Engineer: The target is a dual specificity protein phosphatase family protein from Micrococcaceae, and the binder is a minibinder.

Target sequence: MWGRTDALIQHPHDDGVWLGGVGSVARVAELGIDAVVSLCRLGIDDVPAVGAADHATFWVVDSHDAGLNAHPDFVLREAAAAVERYRAKGKTVLLHCVRAESRTPTVAALYGARVVDVSPLEALEDVRRMLPGARPNPQFMRVLGGDSAPAVES

Starting binder sequence: DEEFDEVFREALRELRKHGDLFSEEMKEIMLKMLDAIKKGELTKEEANTLFNKFMALFDKLTGGGDYDDLDEIGKIIISIFNLVLALAYRMVR

The two are predicted to dock like this:
Amino acid sequence: MWGRTDALIQHPHDDGVWLGGVGSVARVAELGIDAVVSLCRLGIDDVPAVGAADHATFWVVDSHDAGLNAHPDFVLREAAAAVERYRAKGKTVLLHCVRAESRTPTVAALYGARVVDVSPLEALEDVRRMLPGARPNPQFMRVLGGDSAPAVES
Amino acid sequence: DEEFDEVFREALRELRKHGDLFSEEMKEIMLKMLDAIKKGELTKEEANTLFNKFMALFDKLTGGGDYDDLDEIGKIIISIFNLVLALAYRMVR
Repeated sequence: MWGRTDALIQHPHDDGVWLGGVGSVARVAELGIDAVVSLCRLGIDDVPAVGAADHATFWVVDSHDAGLNAHPDFVLREAAAAVERYRAKGKTVLLHCVRAESRTPTVAALYGARVVDVSPLEALEDVRRMLPGARPNPQFMRVLGGDSAPAVES
Repeated sequence: DEEFDEVFREALRELRKHGDLFSEEMKEIMLKMLDAIKKGELTKEEANTLFNKFMALFDKLTGGGDYDDLDEIGKIIISIFNLVLALAYRMVR
């Protein structure tokens, strides 16, 4: 049985970004990680070894129920933007959720799409090669596909 | 921009709709963040301070539970807070 909570790999498009489960938070100091973007609640004992300015939290509920995540594309894009901002400052980043199965792969794909100028779905394929359990929920897959509603002319 | 304003209004609506789920202190922090966002006056230092205070109160309210064990009330609270937090991060970037 694989421990998904202890998943930890480097992003396929940027080795300054680590992708992981919540168990990876314990390895922040060991790996010289400078900033943490958390996509889930941290337990009392999961204190990342970074200062408060270097810890951004976007606590996304891992559910396909649209009523539990208002504006999921906004929140997920802002999480990817937080990774970008830390990287632009030369900081090594850990991006994590609980099991690195849904939330982390989604934000990793949004980030990767910007870095290598490909579609988010194409970036997700590269992420899946590094995280074989990566399986964003249907709501997040719609965000990665670029639309939860029909396109409307401006 | 228009999406930012829509998310701002949604955060206010959700906070008012579910206000009884928040402690008075948590609600006060959320409103202070939203007011600073509306006025364009939120700094990185203030956002971090308010975030840390909110999270400490949230942990006290929920008993400091583990990763995915939030009940439905906790999920509602954090979903609303995440809208405010995303607005804050976008503003202070």

Analyst: Structures and effects alike are computed, not measured: every effect reported here rests on how a structure prediction model scores the interface.

Engineer: The first trial is V7A, in the binder's first helix. What does Val7 do there, and what does the edit change?

Analyst: Val7 rests against target His71 and Phe74. In silico, V7A performs about the same as the starting design, so Val7 stays. Ala7 still reaches both target residues. A likely reason is that alanine, though smaller, is also nonpolar and keeps enough of the contact.

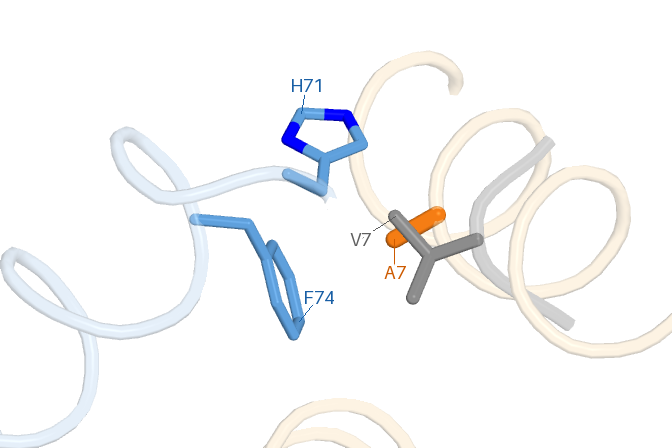
V7A, with the old side chain in gray, the new one in orange and target residues His71 and Phe74 in blue. The close-ups each come from a single predicted structure, whose polar contacts are dashed; the text goes by what most predictions agree on, which may be fewer bonds.

Engineer: Next is A86T, in the fourth helix. What surrounds Ala86?

Analyst: Ala86 sits among target Phe58, Phe74, Val75 and Glu78. The edit is expected to bind about as well as the best design so far, which remains the starting design. Thr86 touches the same four residues. Threonine is only modestly larger, which probably explains why the site tolerates it.

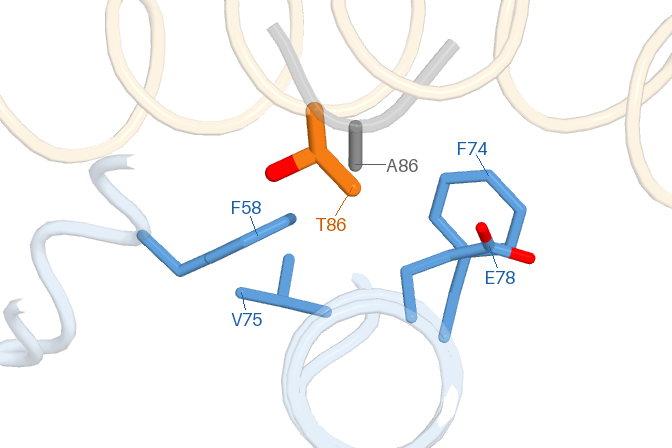
A86T beside target residues Phe58, Phe74, Val75 and Glu78.

Engineer: The third trial is D66Y/N82K/A86N, one edit in a loop and two in the fourth helix. What are the old residues doing?

Analyst: Asp66 only grazes target Arg41. Asn82 lies against target Phe58 and Trp59, and its side chain hydrogen-bonds to the backbone of Trp59. Ala86 keeps its four neighbors. The triple edit underperforms by a wide margin in silico and is dropped. The model no longer places the binder with confidence, so there are no new contacts to read. Lysine and asparagine both bring polarity to a largely nonpolar area, which may contribute, but the trial can't say which edit does the harm.

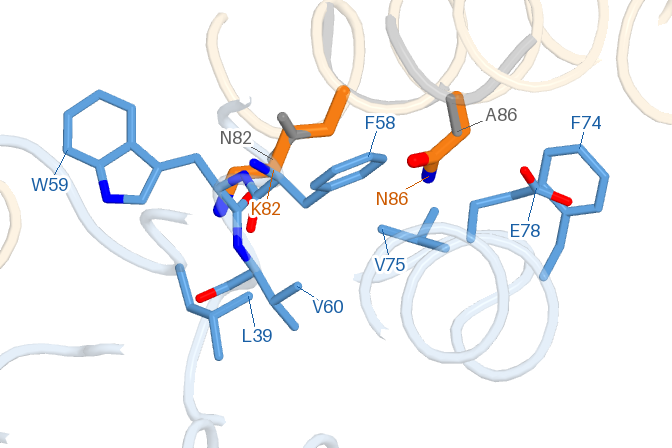
N82K and A86N laid onto the earlier design's pose, near target residues Phe58, Trp59, Phe74 and Val75.

Engineer: What about N48L/I78M/A86L, with position 48 in the third helix and the other two in the fourth?

Analyst: Asn48 comes only lightly near target Ala52 and Ala53, Ile78 rests on target Trp59, and Ala86 is as before. This variant is expected to be a far weaker binder, and none of its edits is kept. Again the predicted placement is too uncertain to give contacts. Leucine is much bulkier than alanine, so crowding at position 86 is one possible cause, but the three edits aren't separated.

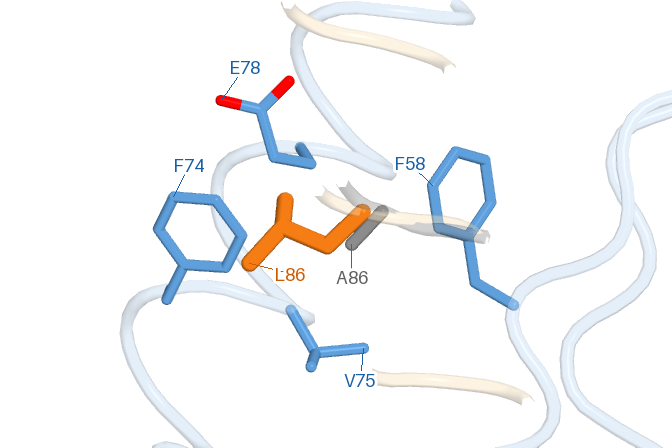
A86L laid onto the earlier design's pose, with target residues Phe58, Phe74, Val75 and Glu78.

Engineer: Then E3D/I78D/A86Q. Position 3 is in the first helix. What does Glu3 contribute?

Analyst: Glu3 forms a salt bridge with target Arg77 and touches target Phe74, though it also sits close to target Asp73, which carries the same charge. Ile78 and Ala86 have the contacts already described. The combination falls far below the best design so far in silico, so the starting design still stands. No reliable interface is predicted for it. I78D puts a charge where a nonpolar side chain met Trp59, a plausible cost, but the blame can't be assigned to one edit.

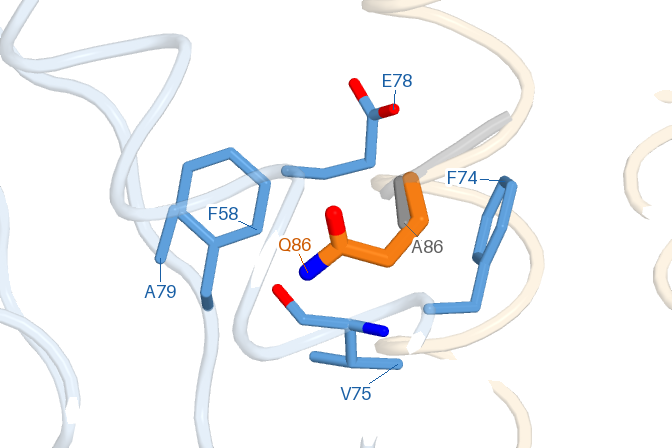
A86Q laid onto the earlier design's pose, with target residues Phe58, Phe74, Val75 and Glu78.

Engineer: The next trial is G65D/I76K/I78M: a loop edit and two in the fourth helix. What do those positions touch beforehand?

Analyst: Gly65 just reaches target Arg41, Ile76 has no steady contact with the target, and Ile78 rests on target Trp59. The triple edit outperforms the starting design in silico and becomes the best design so far, with all three edits carried forward. Met78 keeps Trp59 and adds target Val61. The side chain of Lys76 hydrogen-bonds to the backbone of target Gly67, and the backbone of the binder's Asp66 now hydrogen-bonds to Arg41. The added contacts probably help together, and no single edit can take the credit. I78M also appeared in the failed trial with N48L and A86L, so it's less likely to be what sank that one.

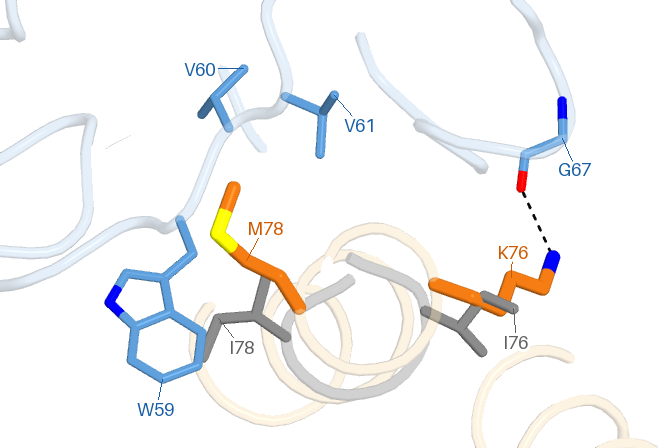
I78M and I76K, with target residues Trp59, Val60, Val61 and Gly67.

Engineer: Now a single loop edit, Y67M. How is Tyr67 held?

Analyst: Tyr67 lies among target Val22, Leu42, Asp46 and Val98, and hydrogen-bonds to Asp46. Y67M is expected to be a much weaker binder, so Tyr67 stays. Met67 turns up against a different set of target residues: Cys40, Trp59, Val60 and Val61. Methionine has neither the aromatic ring nor the hydroxyl of tyrosine, and losing the original contacts is the likely reason for the drop.

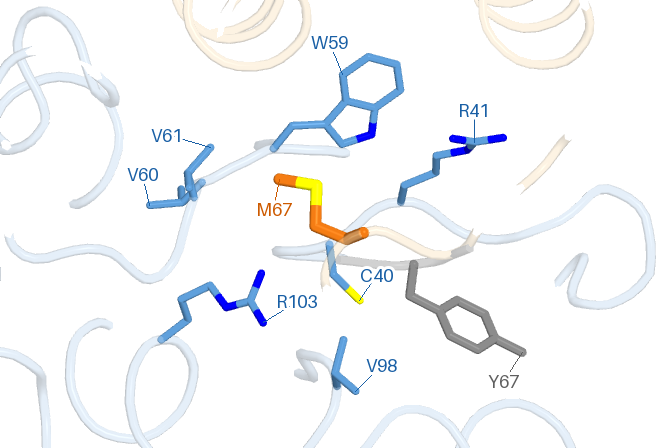
Y67M, with target residues Cys40, Trp59, Val60, Val61 and Val98.

Engineer: How about D66E/E72I/L83F, with position 66 in the loop and 72 and 83 in the fourth helix?

Analyst: The backbone of Asp66 hydrogen-bonds to target Arg41, Glu72 skims target Leu68, and Leu83 rests on target Ala70. The trio underperforms plainly in silico and isn't adopted. Phe83 gains contact with target His71, Phe74 and Val75, and Ile72 settles on Leu68. Elsewhere, though, Glu3 loses Phe74 and its salt bridge with Arg77, and position 66 loses its hydrogen bond. The larger side chain at 83 may disturb the first helix, but the edits came together, so that remains a guess.

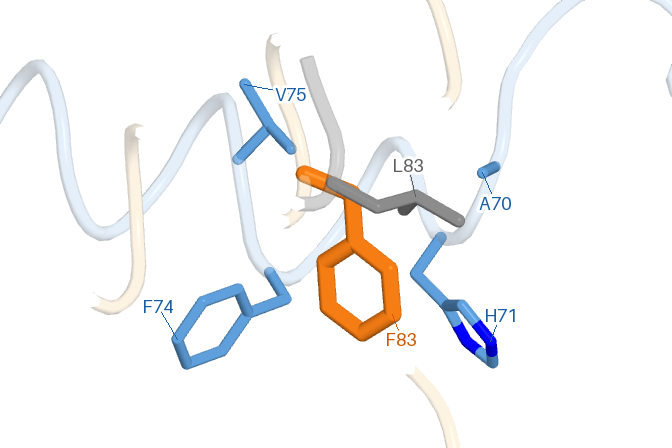
L83F, with target residues Ala70, His71, Phe74 and Val75.

Engineer: Position 83 comes up again in E10H/L83E/L87F. What do the original residues touch?

Analyst: Glu10, in the first helix, lies against target His71. Leu83 rests on target Ala70, and Leu87, also in the fourth helix, on target Phe74. This variant is expected to bind far more weakly, and the best design so far is unchanged. The model gives no trustworthy arrangement for the new side chains. L83E trades a nonpolar residue for a charged one beside Ala70, which may be costly, though the other two edits could matter as much.

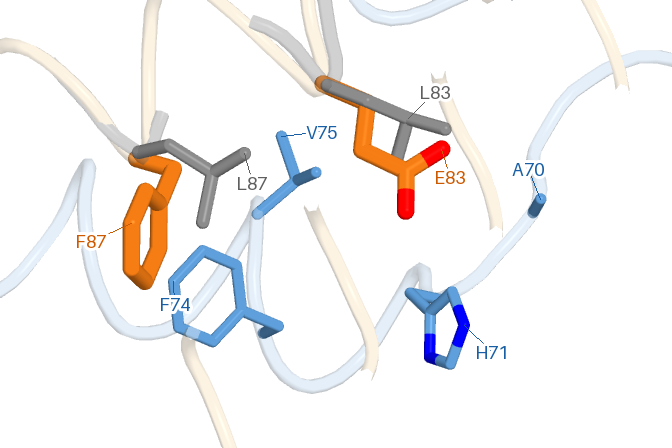
L83E and L87F laid onto the earlier design's pose, with target residues Ala70, His71, Phe74 and Val75.

Engineer: L85Q is a single edit in the fourth helix. Is Leu85 doing much?

Analyst: Very little: it has only slight contact with target Thr57. L85Q outperforms by a large margin in silico, becomes the best design so far and is carried forward. The Gln85 side chain hydrogen-bonds to the backbone of target Thr57 and Trp59 and also lies against target Phe58. The likely reason is polarity: glutamine can satisfy backbone groups that leucine cannot.

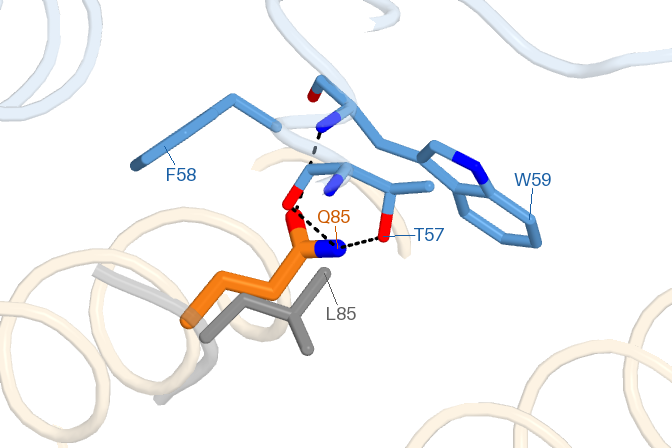
L85Q, with target residues Thr57, Phe58 and Trp59.

Engineer: Next comes F4I/D66E/L83H, from the first helix, the loop and the fourth helix. What is there before the edits?

Analyst: Phe4 makes slight contact with target Phe74, the backbone of Asp66 hydrogen-bonds to target Arg41, and Leu83 lightly meets target His71 and Val75. The combination is expected to be a far weaker binder and is set aside. His83 actually gains contacts, including a hydrogen bond to the backbone of His71, while Ile4 and Glu66 have no steady ones. The contacts don't fully explain so large a drop, and the responsible edit can't be singled out.

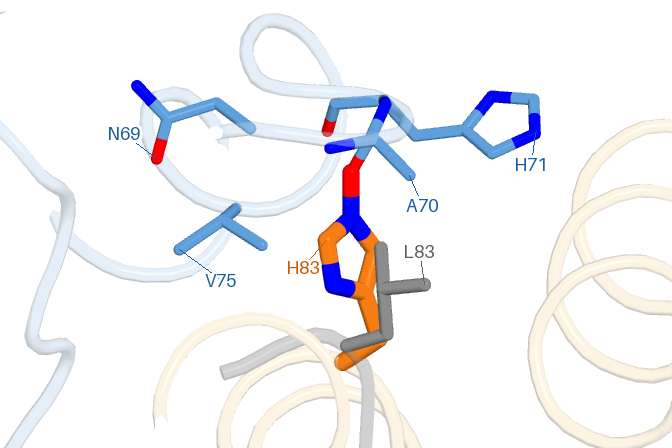
L83H, with target residues Asn69, Ala70, His71 and Val75.

Engineer: What happens with N82S, alone in the fourth helix?

Analyst: Asn82 lies on target Trp59 and its side chain hydrogen-bonds to that residue's backbone. Despite that, N82S outperforms the best design so far in silico and replaces it, so Ser82 is carried forward. Ser82 still touches Trp59 but loses the hydrogen bond. Meanwhile the binder's Phe54 comes to rest on Trp59, and its Asp68 gains a salt bridge with target Arg99. A smaller side chain may let the surroundings fit better, but the contacts give no firm explanation.

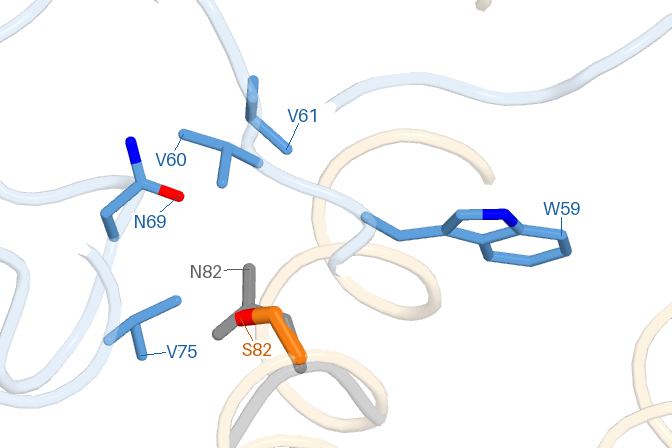
N82S, with target residues Trp59, Val60, Val61, Asn69 and Val75.

Engineer: D59R reverses a charge in the third helix. What does Asp59 hold?

Analyst: It forms a salt bridge with target Arg41. D59R is predicted to bind about equally well, so Asp59 remains. Arg59 gives up the salt bridge, but its side chain hydrogen-bonds to the backbone of target Leu42 and lies against target Ile44. These new contacts probably offset the loss of opposite charges.

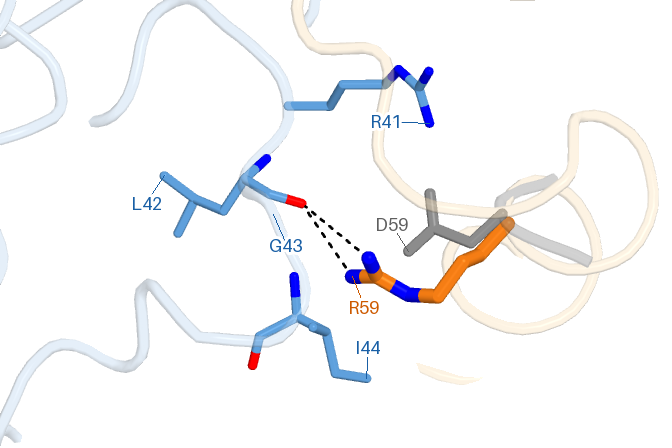
D59R, with target residues Arg41, Leu42, Gly43 and Ile44.

Engineer: Then M55D/Y67P/R93Q: the third helix, the loop and the C-terminal end. What do they replace?

Analyst: Met55 rests on target Trp59, Tyr67 has the contacts described earlier, and Arg93 touches target Arg85 despite their like charges. In silico the trio is level with the best design so far, which isn't changed. Pro67 merely brushes Arg41, losing nearly everything Tyr67 had. Asp55, however, forms a salt bridge with Arg41, and Gln93 hydrogen-bonds to Arg85. Those gains may compensate, but the trial doesn't separate them.

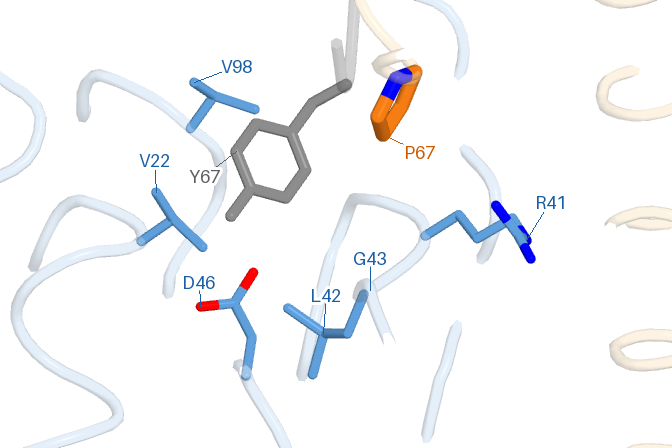
Y67P, with target residues Val22, Arg41, Leu42, Asp46 and Val98.

Engineer: E3A/V7A/S82A trims three side chains to alanine. What is at stake?

Analyst: Glu3 touches target Phe74 and sits near like-charged Asp73, Val7 meets His71 and Phe74, and Ser82 lies on Trp59. The result is no real change in predicted binding, so all three original residues stay. Ala7 and Ala82 keep contact with Phe74 and Trp59 respectively, while Ala3 has only a trace of Phe74. Small residues seem sufficient here, at least in combination.

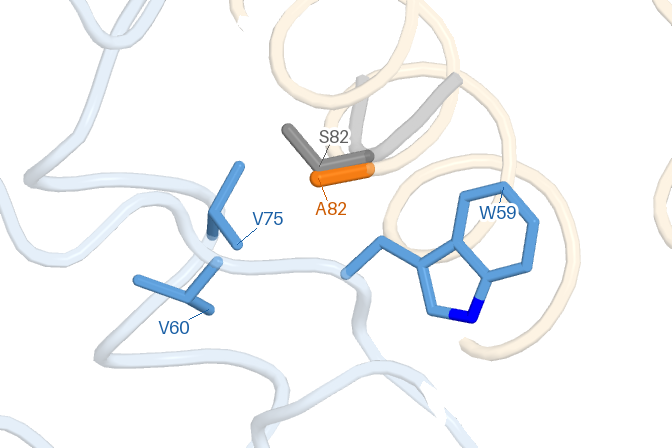
S82A, with target residues Trp59, Val60 and Val75.

Engineer: And R93Q by itself?

Analyst: Arg93 lies against target Arg85, with two positive charges close together. R93Q matches the best design so far in silico without improving on it, so Arg93 is retained. Gln93 still touches Arg85 and removes the like-charge pairing, but that relief seems to count for little.

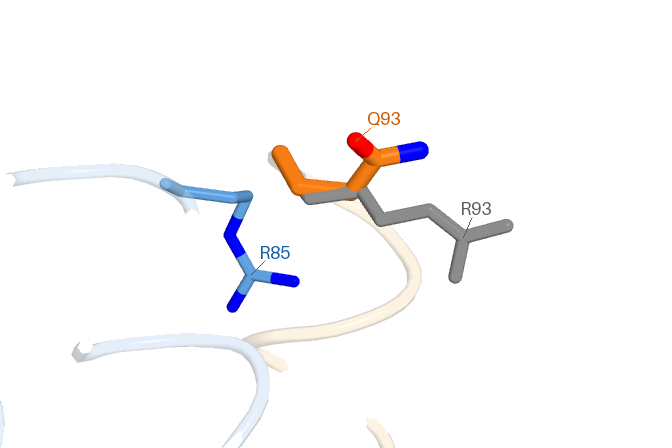
R93Q, with target residue Arg85.

Engineer: That was the last trial. Which design comes out on top?

Analyst: The one carrying G65D/I76K/I78M/L85Q/N82S, which is expected to be a far stronger binder than the starting design.

Final binder sequence: DEEFDEVFREALRELRKHGDLFSEEMKEIMLKMLDAIKKGELTKEEANTLFNKFMALFDKLTGGDDYDDLDEIGKKIMSIFSLVQALAYRMVR

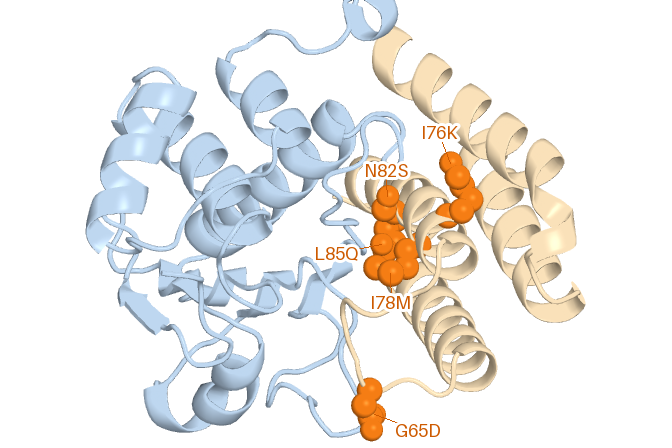
The whole final complex, with the target in pale blue, the binder in pale orange and the side chains that differ from the start as orange spheres.

Engineer: What do the predictions say this target wants from a binder?

Analyst: They favor a fourth helix that meets the target's Thr57 to Trp59 stretch with the right mix of polar and nonpolar side chains. The clearest lesson is position 85, where glutamine reaches the target's backbone and leucine doesn't. At 82, a small residue is favored: serine beats asparagine, and alanine looks acceptable within a combination. At 78, methionine suits Trp59 and Val61, though its benefit was never isolated.

Position 86 accepts alanine or threonine. Asparagine, leucine and glutamine there all appear in trials that fail badly, always with other edits, so caution is sensible but not proof. Leucine is the safer choice at 83, since phenylalanine, glutamate and histidine all sit in losing combinations, again never alone.

In the loop, Tyr67 fits the pocket formed by Val22, Leu42, Asp46 and Val98, and methionine is a poor substitute. Proline is tolerated alongside M55D and R93Q, so tyrosine isn't strictly essential. Near Arg41, an acidic residue at 59 is reasonable, but arginine does as well by finding other partners. Positions 7 and 93 are forgiving, as the single edits V7A and R93Q show.

The final model also has salt bridges from the binder's Asp68 to Arg99 and Arg103, and from its Arg90 to Glu78. No trial edits those two residues, so keeping them is prudent rather than demonstrated. The broader warning is that more contact isn't automatically better: L83F and L83H both gain contacts in variants that lose, while N82S gives up a hydrogen bond and is still predicted to improve binding.